Researcher: This site on the transcription elongation factor GreA from Dehalococcoides mccartyi mixes acidic side chains and lysines with tyrosines and aliphatic residues. A binder has to cover the nonpolar parts while giving the charged groups partners in place of water. Ours is an antibody Fv.

The target is: MVEKIPMTASGYKKLEDELSTLKVKRIDVIEEMRLAAMDKDMRENAPYHAAKEQRGQIEGRIKEIEHELKYADVSEYTDTNTSKVNMGSTVKLRDPKNGECCTYTLVSPKEIEPLKGKISASSPIGKAVFNRNKGEQIEIEVPSGTLQYIIEDISF

The starting design is: VH: EVQLVQSGAEVKKPGESLKISCKGSGYTFTNYWIGWVRQMPGKGLEWMGYIMPGDSDTRYSPSFQGQVTISADKSISTAYLQWSSLKASDTAMYYCAKQRYSNRPFDYWGQGTLVTVSS VL: DIVMTQSPDSLAVSLGERATINCKSSQSVLVSSNQKNYLAWYQQKPGQPPKLLIYHASTRESGVPDRFSGSGSGTDFTLTISSLQAEDVAVYYCQQYMSTPYTFGQGTKVEIK

This is the structural model for those sequences.
């Protein structure tokens, strides 16, 4: 069985847009190859070979994206589904001791940026908040002990 | 607006060939699975198979493998269901339907093509 | 192949009353990686194609009235029409889309009593 590729609806849309752009570029590059081939009497045809190489790169990326879209396992965001943390959610956590807040966004493994608060669902924070409601107190187990937070807000 | 528009009703005799069509519009035809569903008179729904038009990956229900051919022409955004030799038991309504994502059911359906096979 | 069995085969319900349709799969349709049940419900009126009502067992498709709800998990699922309307007279199908071949239940005809 082919492995499913998890992504958000936003991630799916980005791949669709990139694919559309690449298909237009492919048309342009095929036309460049056609025009360059009309100079059959030239001693060398560097424009033809350059366009051929560019086409190969475009075709490879197109196939890659088509594979990802074909096997995508999409998490759907809805405007009415703000009660529980899910993939693509942004959560605001409040420390009950001092009222300080921090914000995290659950993203796919390819989109992880810890310094920007983009974390995976498998991280300690991600595991603790996943499928939880606004207002819930959560515990995050770290090597130094247990941290406690309240889910202050969930957005998408 | 997403639409799936199927070819018109067919009246055929046993042994004849037939190719019916389903034209998709309002979405990127090549990116979504499009399937065929049979409904025999007075009976339920049966999934026959589907195709990914972008790469022509075609998959059949075991009940229909070798019985029909599913194909697509992506240049005109059209999927096809084809018989080489019709039988009276092929008399049914045939629907095309598309999936939104590979992990979703069929969200848009064609109007159906009634195929009648009688001697 | 995953066999889908609906009950009852037909159901007569008075206007404004609750209609309940059951669907049982021969194998679990719960996908562990995302904890979603890959089960759909369709409505089919005479002379019309099927219309998607519910996907992922409990998520209502856009434009579907609130009186339609889906519940259940694993192998046992229910479609509920909380207050039957005249326009709800139809045949209802469940369908699994976890694995090919995709399979439908045999259908449940809902009529007004």
């Amino acid at each position: 069985m082919v492995e499913k590729i998890p992504m958000t609806a936003s991630g799916y849309k980005k791949l669709e847009d990139e694919l559309s752009t690449l298909k237009v570029k492919r048309i342009d590059v095929i036309e460049e190859m056609r025009l360059a081939a009309m100079d059959k009497d030239m001693r060398e045809n560097a424009p033809y070979h350059a366009a051929k190489e560019q086409r190969g790169q475009i075709e490879g990326r197109i196939k890659e994206i088509e594979h990802e879209l074909k096997y995508a396992d999409v998490s759907e965001y809805t405007d009415t589904n703000t009660s529980k943390v899910n993939m693509g959610s942004t959560v605001k956590l409040r420390d009950p001791k001092n009222g300080e807040c921090c914000t995290y966004t659950l993203v796919s493994p390819k989109e992880i940026e810890p310094l920007k608060g983009k974390i995976s669902a498998s991280s300690p924070i991600g595991k603790a908040v996943f499928n939880r409601n606004k207002g819930e107190q959560i515990e995050i187990e770290v090597p130094s002990g247990t941290l406690q937070y309240i889910i202050e807000d969930i957005s998408f | 607006e997403v639409q799936l528009v199927q070819s018109g009703a067919e009246v055929k005799k046993p042994g004849e060939s037939l190719k019916i069509s389903c034209k998709g519009s309002g979405y990127t035809f090549t990116n979504y699975w499009i399937g065929w569903v049979r409904q025999m008179p007075g009976k339920g729904l049966e999934w026959m198979g589907y195709i990914m038009p972008g790469d022509s990956d075609t998959r059949y229900s075991p009940s229909f493998q070798g019985q029909v051919t599913i194909s697509a022409d992506k240049s005109i955004s059209t999927a096809y269901l084809q018989w080489s030799s019709l039988k009276a038991s092929d008399t049914a309504m045939y629907y095309c339907a598309k999936q939104r994502y590979s992990n979703r059911p069929f969200d848009y359906w064609g109007q159906g093509t009634l195929v009648t096979v009688s001697s | 192949d995953i066999v889908m069995t609906q009950s009852p085969d037909s159901l007569a319900v008075s206007l404004g009353e609750r209609a309940t349709i059951n669907c049982k799969s021969s194998q679990s349709v719960l996908v562990s990686s995302n904890q979603k049940n890959y089960l759909a419900w369709y409505q089919q009126k005479p002379g019309q194609p099927p219309k998607l009502l519910i996907y992922h067992a409990s998520t209502r498709e856009s434009g579907v009235p609130d009186r339609f709800s889906g519940s259940g998990s694993g192998t046992d699922f229910t479609l509920t029409i909380s207050s039957l309307q005249a326009e709800d007279v139809a045949v209802y199908y469940c369908q699994q889309y976890m694995s090919t071949p995709y399979t439908f239940g045999q259908g449940t005809k809902v009529e007004i009593k």

How does it meet the site?

Modeller: All structures and binding outcomes here are computational predictions, not measurements. Numbering is sequential along each chain, with binder residues marked VH or VL and unmarked residues belonging to GreA. VH N31 and VH Y32 hydrogen-bond to E16, VH W33 and CDR-H2 surround K70, and CDR-H3 runs along A72 to E76.

Researcher: What happens with VH D57Y in CDR-H2 together with VH Y101F in CDR-H3?

Modeller: Predicted binding is far weaker, so the starting design stays. VH D57 packs against K70 and forms a salt bridge with it, while VH Y101 rests on Y12 and V74. The replacements remove a charge and a hydroxyl, respectively, but the mutant has no reliable pose, and this pair alone cannot separate their effects.

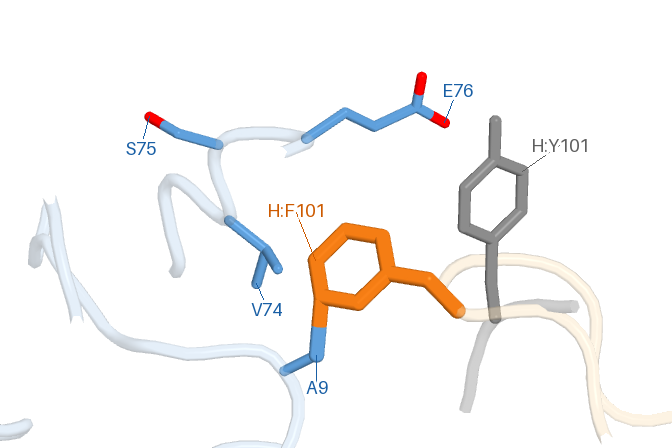
VH Y101F near GreA A9, V74 and E76, with the old binder overlaid on the new pose, the old side chain gray, the new one orange and target residues blue. Each close-up shows one of several predicted models, with close polar atoms joined by dashes; some don't hold up in repeat predictions, and the text doesn't count them.

Researcher: And VH Y32N in CDR-H1 with VH M52N in CDR-H2?

Modeller: That mutant ranks far below the start and is dropped. VH Y32 lies against Y12 and hydrogen-bonds to E16, and VH M52 touches K70. Asparagine is shorter and more polar than either, so lost packing is a plausible cause, although the new contacts cannot be placed with confidence.

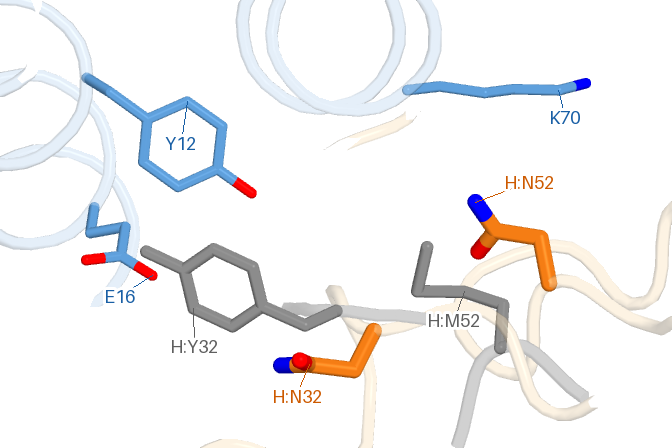
VH Y32N and VH M52N with GreA Y12, E16 and K70.

Researcher: What about VH M52W, paired with VL M98Y in CDR-L3?

Modeller: Predicted binding is stronger, making this the best design so far. Where methionine meets only K70, VH W52 covers L69 too. Nearby, VH N31 gains packing with L69 and a hydrogen bond from its backbone to Y12, and VH W33 bonds to the K70 backbone. Neither residue at VL 98 makes steady target contact at this stage. The broad indole is therefore the likelier contributor, but it is not isolated, and both replacements carry forward.

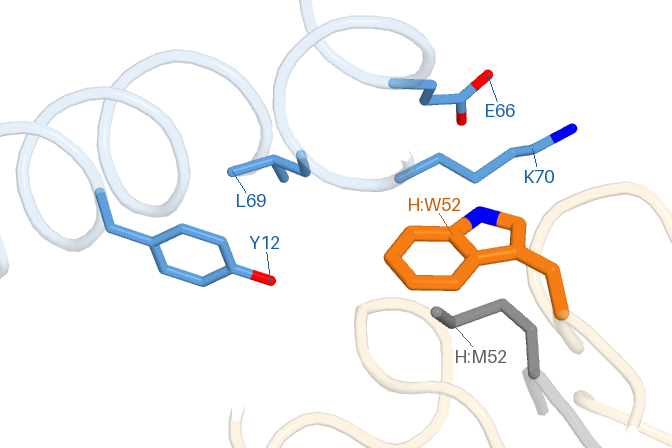
VH M52W with GreA Y12, E66, L69 and K70.

Researcher: How does VH W33M, in CDR-H1, compare with that design?

Modeller: It is strongly disfavored by the calculation, and tryptophan stays. VH W33 both lies against K70 and hydrogen-bonds to its backbone. Methionine has neither a flat ring nor a side-chain donor, which may explain why no dependable pose emerges.

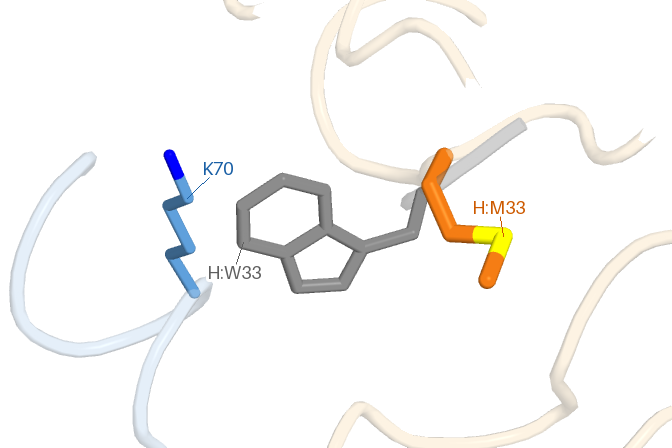
VH W33M beside GreA K70.

Researcher: What does VH D57Y do alone?

Modeller: It gives a far poorer predicted binder and is set aside. Tyrosine cannot reproduce aspartate's salt bridge to K70, and the binder's placement becomes uncertain. This replacement could thus account for the earlier paired result, leaving the effect of VH Y101F unknown.

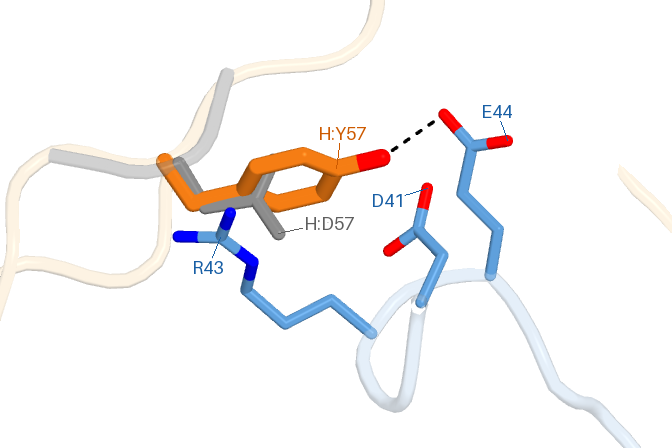
VH D57Y with GreA D41, R43 and E44, the old binder overlaid on the new pose.

Researcher: And VL Y38R, in CDR-L1?

Modeller: It probably ranks lower, so tyrosine is kept. In the best design so far, VL Y38 hydrogen-bonds to D73, and arginine makes that a salt bridge. VH S102 gains contacts with K4 and Y71, while VH R104 moves its hydrogen bond from the backbone of V74 to that of S75. These contacts do not clearly explain a decline; perhaps the ion pair fails to repay the cost of shedding water.

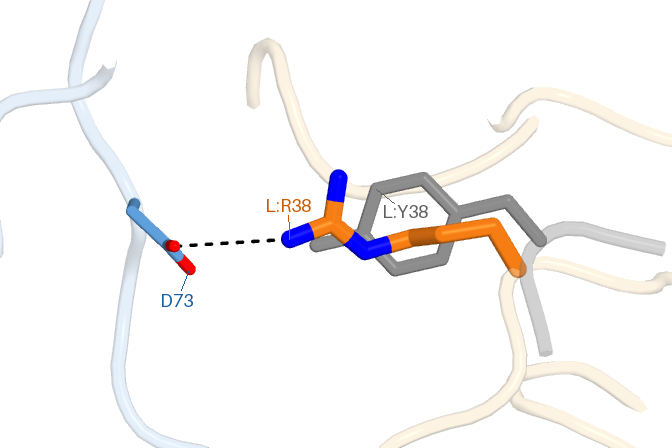
VL Y38R beside GreA D73.

Researcher: What does the calculation make of VH D57S?

Modeller: It is predicted to be highly deleterious, and aspartate remains. Serine cannot form the salt bridge to K70, and again there is no trustworthy pose. Since small serine and bulky tyrosine both fare badly, the missing negative charge is a likelier explanation than crowding.

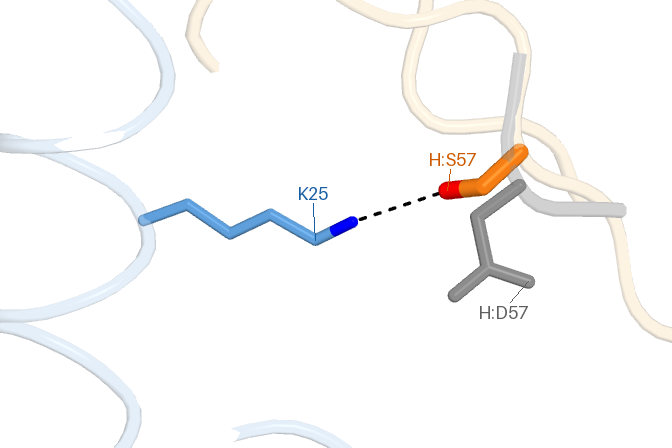
VH D57S with GreA K25, the old binder overlaid on the new pose.

Researcher: How about VL V31Y, in CDR-L1?

Modeller: This mutant ranks higher and becomes the best design so far. Valine has no lasting contact with GreA, whereas tyrosine lies against M1 and K4 and hydrogen-bonds to the K4 backbone. VH S102 also gains a bond from its backbone to K4 and packing with Y71. The longer aromatic side chain seems to extend the interface onto the target's N-terminus.

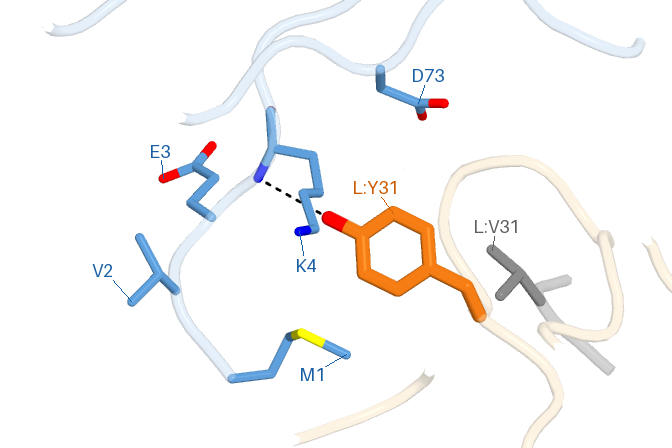
VL V31Y with GreA M1 through K4 and D73.

Researcher: What follows from VH T28R, in CDR-H1?

Modeller: It is predicted to be neutral and is not carried forward. Threonine only grazes E16. Arginine packs against it, bonds to its backbone and forms a salt bridge with D17, but also approaches the positive K13. Among other shifts, the hydrogen bonds from VH W33 to K70 and from VH S102 to K4 disappear. Gains and losses appear to cancel.

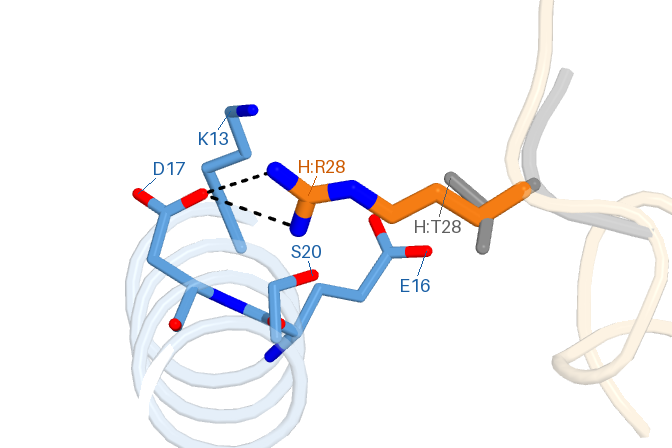
VH T28R with GreA K13, E16, D17 and S20.

Researcher: And VH N31T in CDR-H1 combined with VL Q35D in CDR-L1?

Modeller: The pair is favored by the calculation, and both join the best design so far. VH T31 keeps asparagine's hydrogen bonds to Y12 and E16 and its packing with E16 and L69. VL D35 hydrogen-bonds to N131, which glutamine hardly reaches. Elsewhere, VH Y32 settles against E16 and VH W52 bonds to E66, although VH S102 loses its bond to the A72 backbone and framework VH K74 nears the like-charged K23. Branched threonine may steady its loop, or aspartate may be the better acceptor; neither can be credited alone.

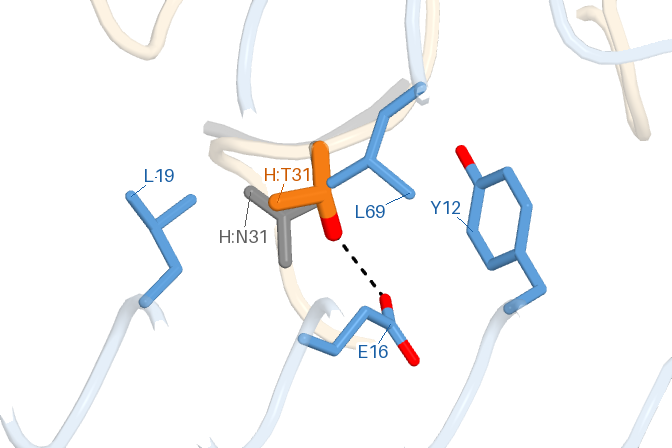
VH N31T with GreA Y12, E16, L19 and L69.

Researcher: At the same VH position, what does T31M do?

Modeller: Predicted binding becomes much weaker, so threonine stays. Methionine preserves the backbone bond to Y12 and extends the packing to L19, but cannot hydrogen-bond to E16. The bond between VH W52 and E66 also goes. Extra nonpolar contact seems a poor trade for a polar partner beside a carboxylate.

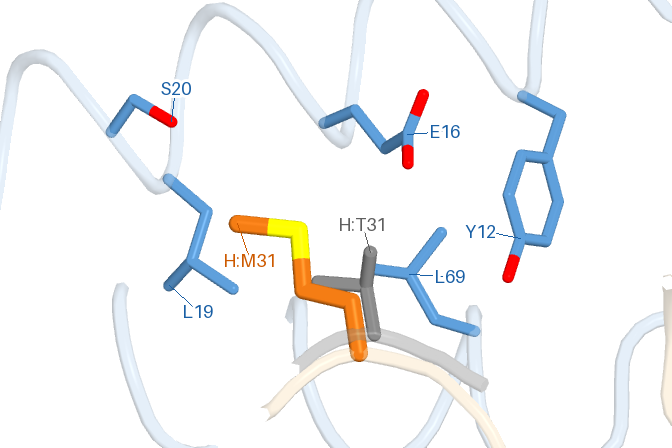
VH T31M with GreA Y12, E16, L19 and L69.

Researcher: What about VH S102E, in CDR-H3?

Modeller: It ranks far lower and is not kept. Serine hydrogen-bonds to K4 and the K70 backbone while touching Y71. Glutamate retains the Y71 contact and forms a salt bridge with K4, but loses the bond to K70. VL Y31 also loses its bond to K4, and VH N103 its packing with V74. Despite new CDR-L1 contacts elsewhere, the longer side chain probably disturbs a closely fitted network.

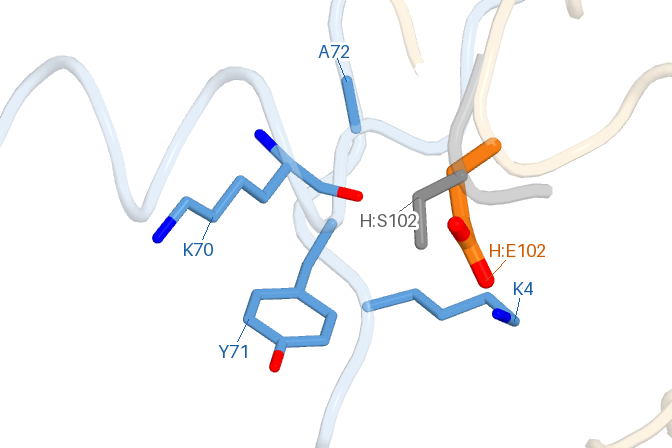
VH S102E with GreA K4, K70, Y71 and A72.

Researcher: And VH G54Y in CDR-H2, with the reversion VL D35Q?

Modeller: This is a much poorer predicted binder, and neither replacement is retained. VH G54 only skims K23 and E66, whereas tyrosine packs against I62 and E66. VL Q35 touches N131 without aspartate's hydrogen bond. Some hydrogen bonds appear elsewhere, but VH T31 loses packing with E16, as does VH D57 with K70. The ring may displace neighbouring contacts, or the lost N131 bond may matter, or both.

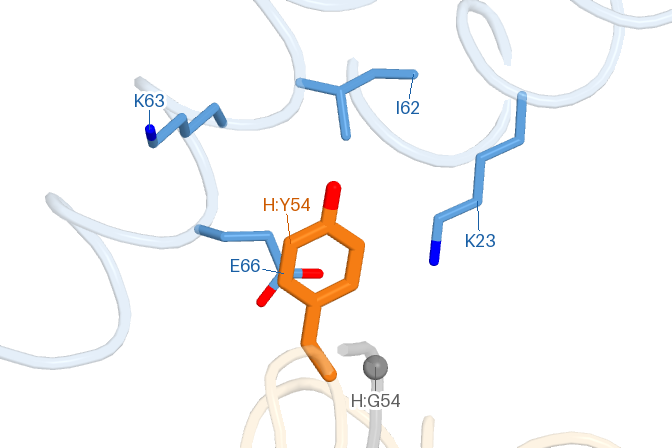
VH G54Y with GreA K23, I62, K63 and E66.

Researcher: How does VH T31H fare?

Modeller: The calculation strongly disfavors it, leaving threonine in place. Histidine keeps the hydrogen bonds to Y12 and E16 but loses L69, and neighbouring VH Y32 loses its hold on E16. Taken with methionine, this suggests that the position needs compactness as well as hydrogen bonding.

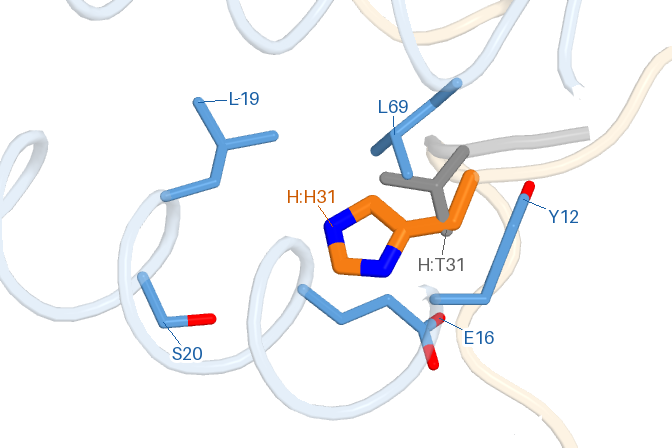
VH T31H with GreA Y12, E16, L19 and L69.

Researcher: Which design ranks highest overall?

Modeller: The one carrying VH N31T, VH M52W, VL V31Y, VL Q35D and VL M98Y. Its predicted binding is far stronger than the start's, with a confidently modelled interface in which VL Y38 and VL Y98 also touch M1.

Its sequence is: VH: EVQLVQSGAEVKKPGESLKISCKGSGYTFTTYWIGWVRQMPGKGLEWMGYIWPGDSDTRYSPSFQGQVTISADKSISTAYLQWSSLKASDTAMYYCAKQRYSNRPFDYWGQGTLVTVSS VL: DIVMTQSPDSLAVSLGERATINCKSSQSVLYSSNDKNYLAWYQQKPGQPPKLLIYHASTRESGVPDRFSGSGSGTDFTLTISSLQAEDVAVYYCQQYYSTPYTFGQGTKVEIK

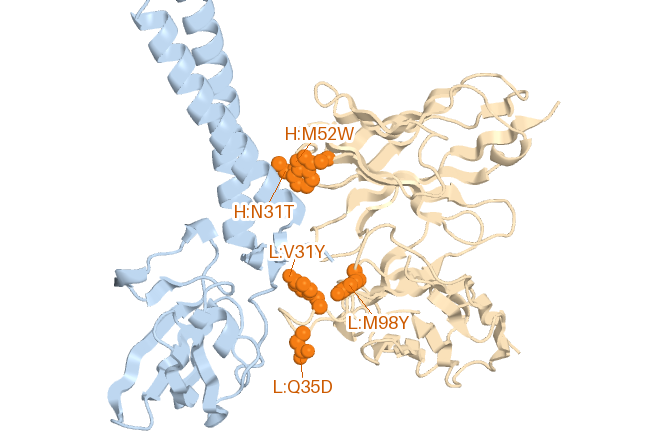
The whole final complex, with GreA pale blue, the binder pale orange and side chains that differ from the start as orange spheres.

Researcher: So what does this target want from a binder?

Modeller: The predictions favor enclosing K70 with tryptophans at VH 33 and VH 52 and aspartates at VH 55 and VH 57, with the clearest evidence for VH W33 and VH D57. Near Y12 and E16, they favor a compact hydrogen-bonding residue at VH 31 beside tyrosine at VH 32. Along Y71 to E76, CDR-H3 supplies packing and polar contacts, with small serine preferred to glutamate at VH 102. Tyrosine at VL 31 suits M1 and K4, and aspartate at VL 35 may suit N131.

They argue against removing the charge at VH 57 or the indole at VH 33, and against bulk at VH 31 and possibly VH 54. An added salt bridge is not enough to improve predicted binding when existing hydrogen bonds are lost along the way.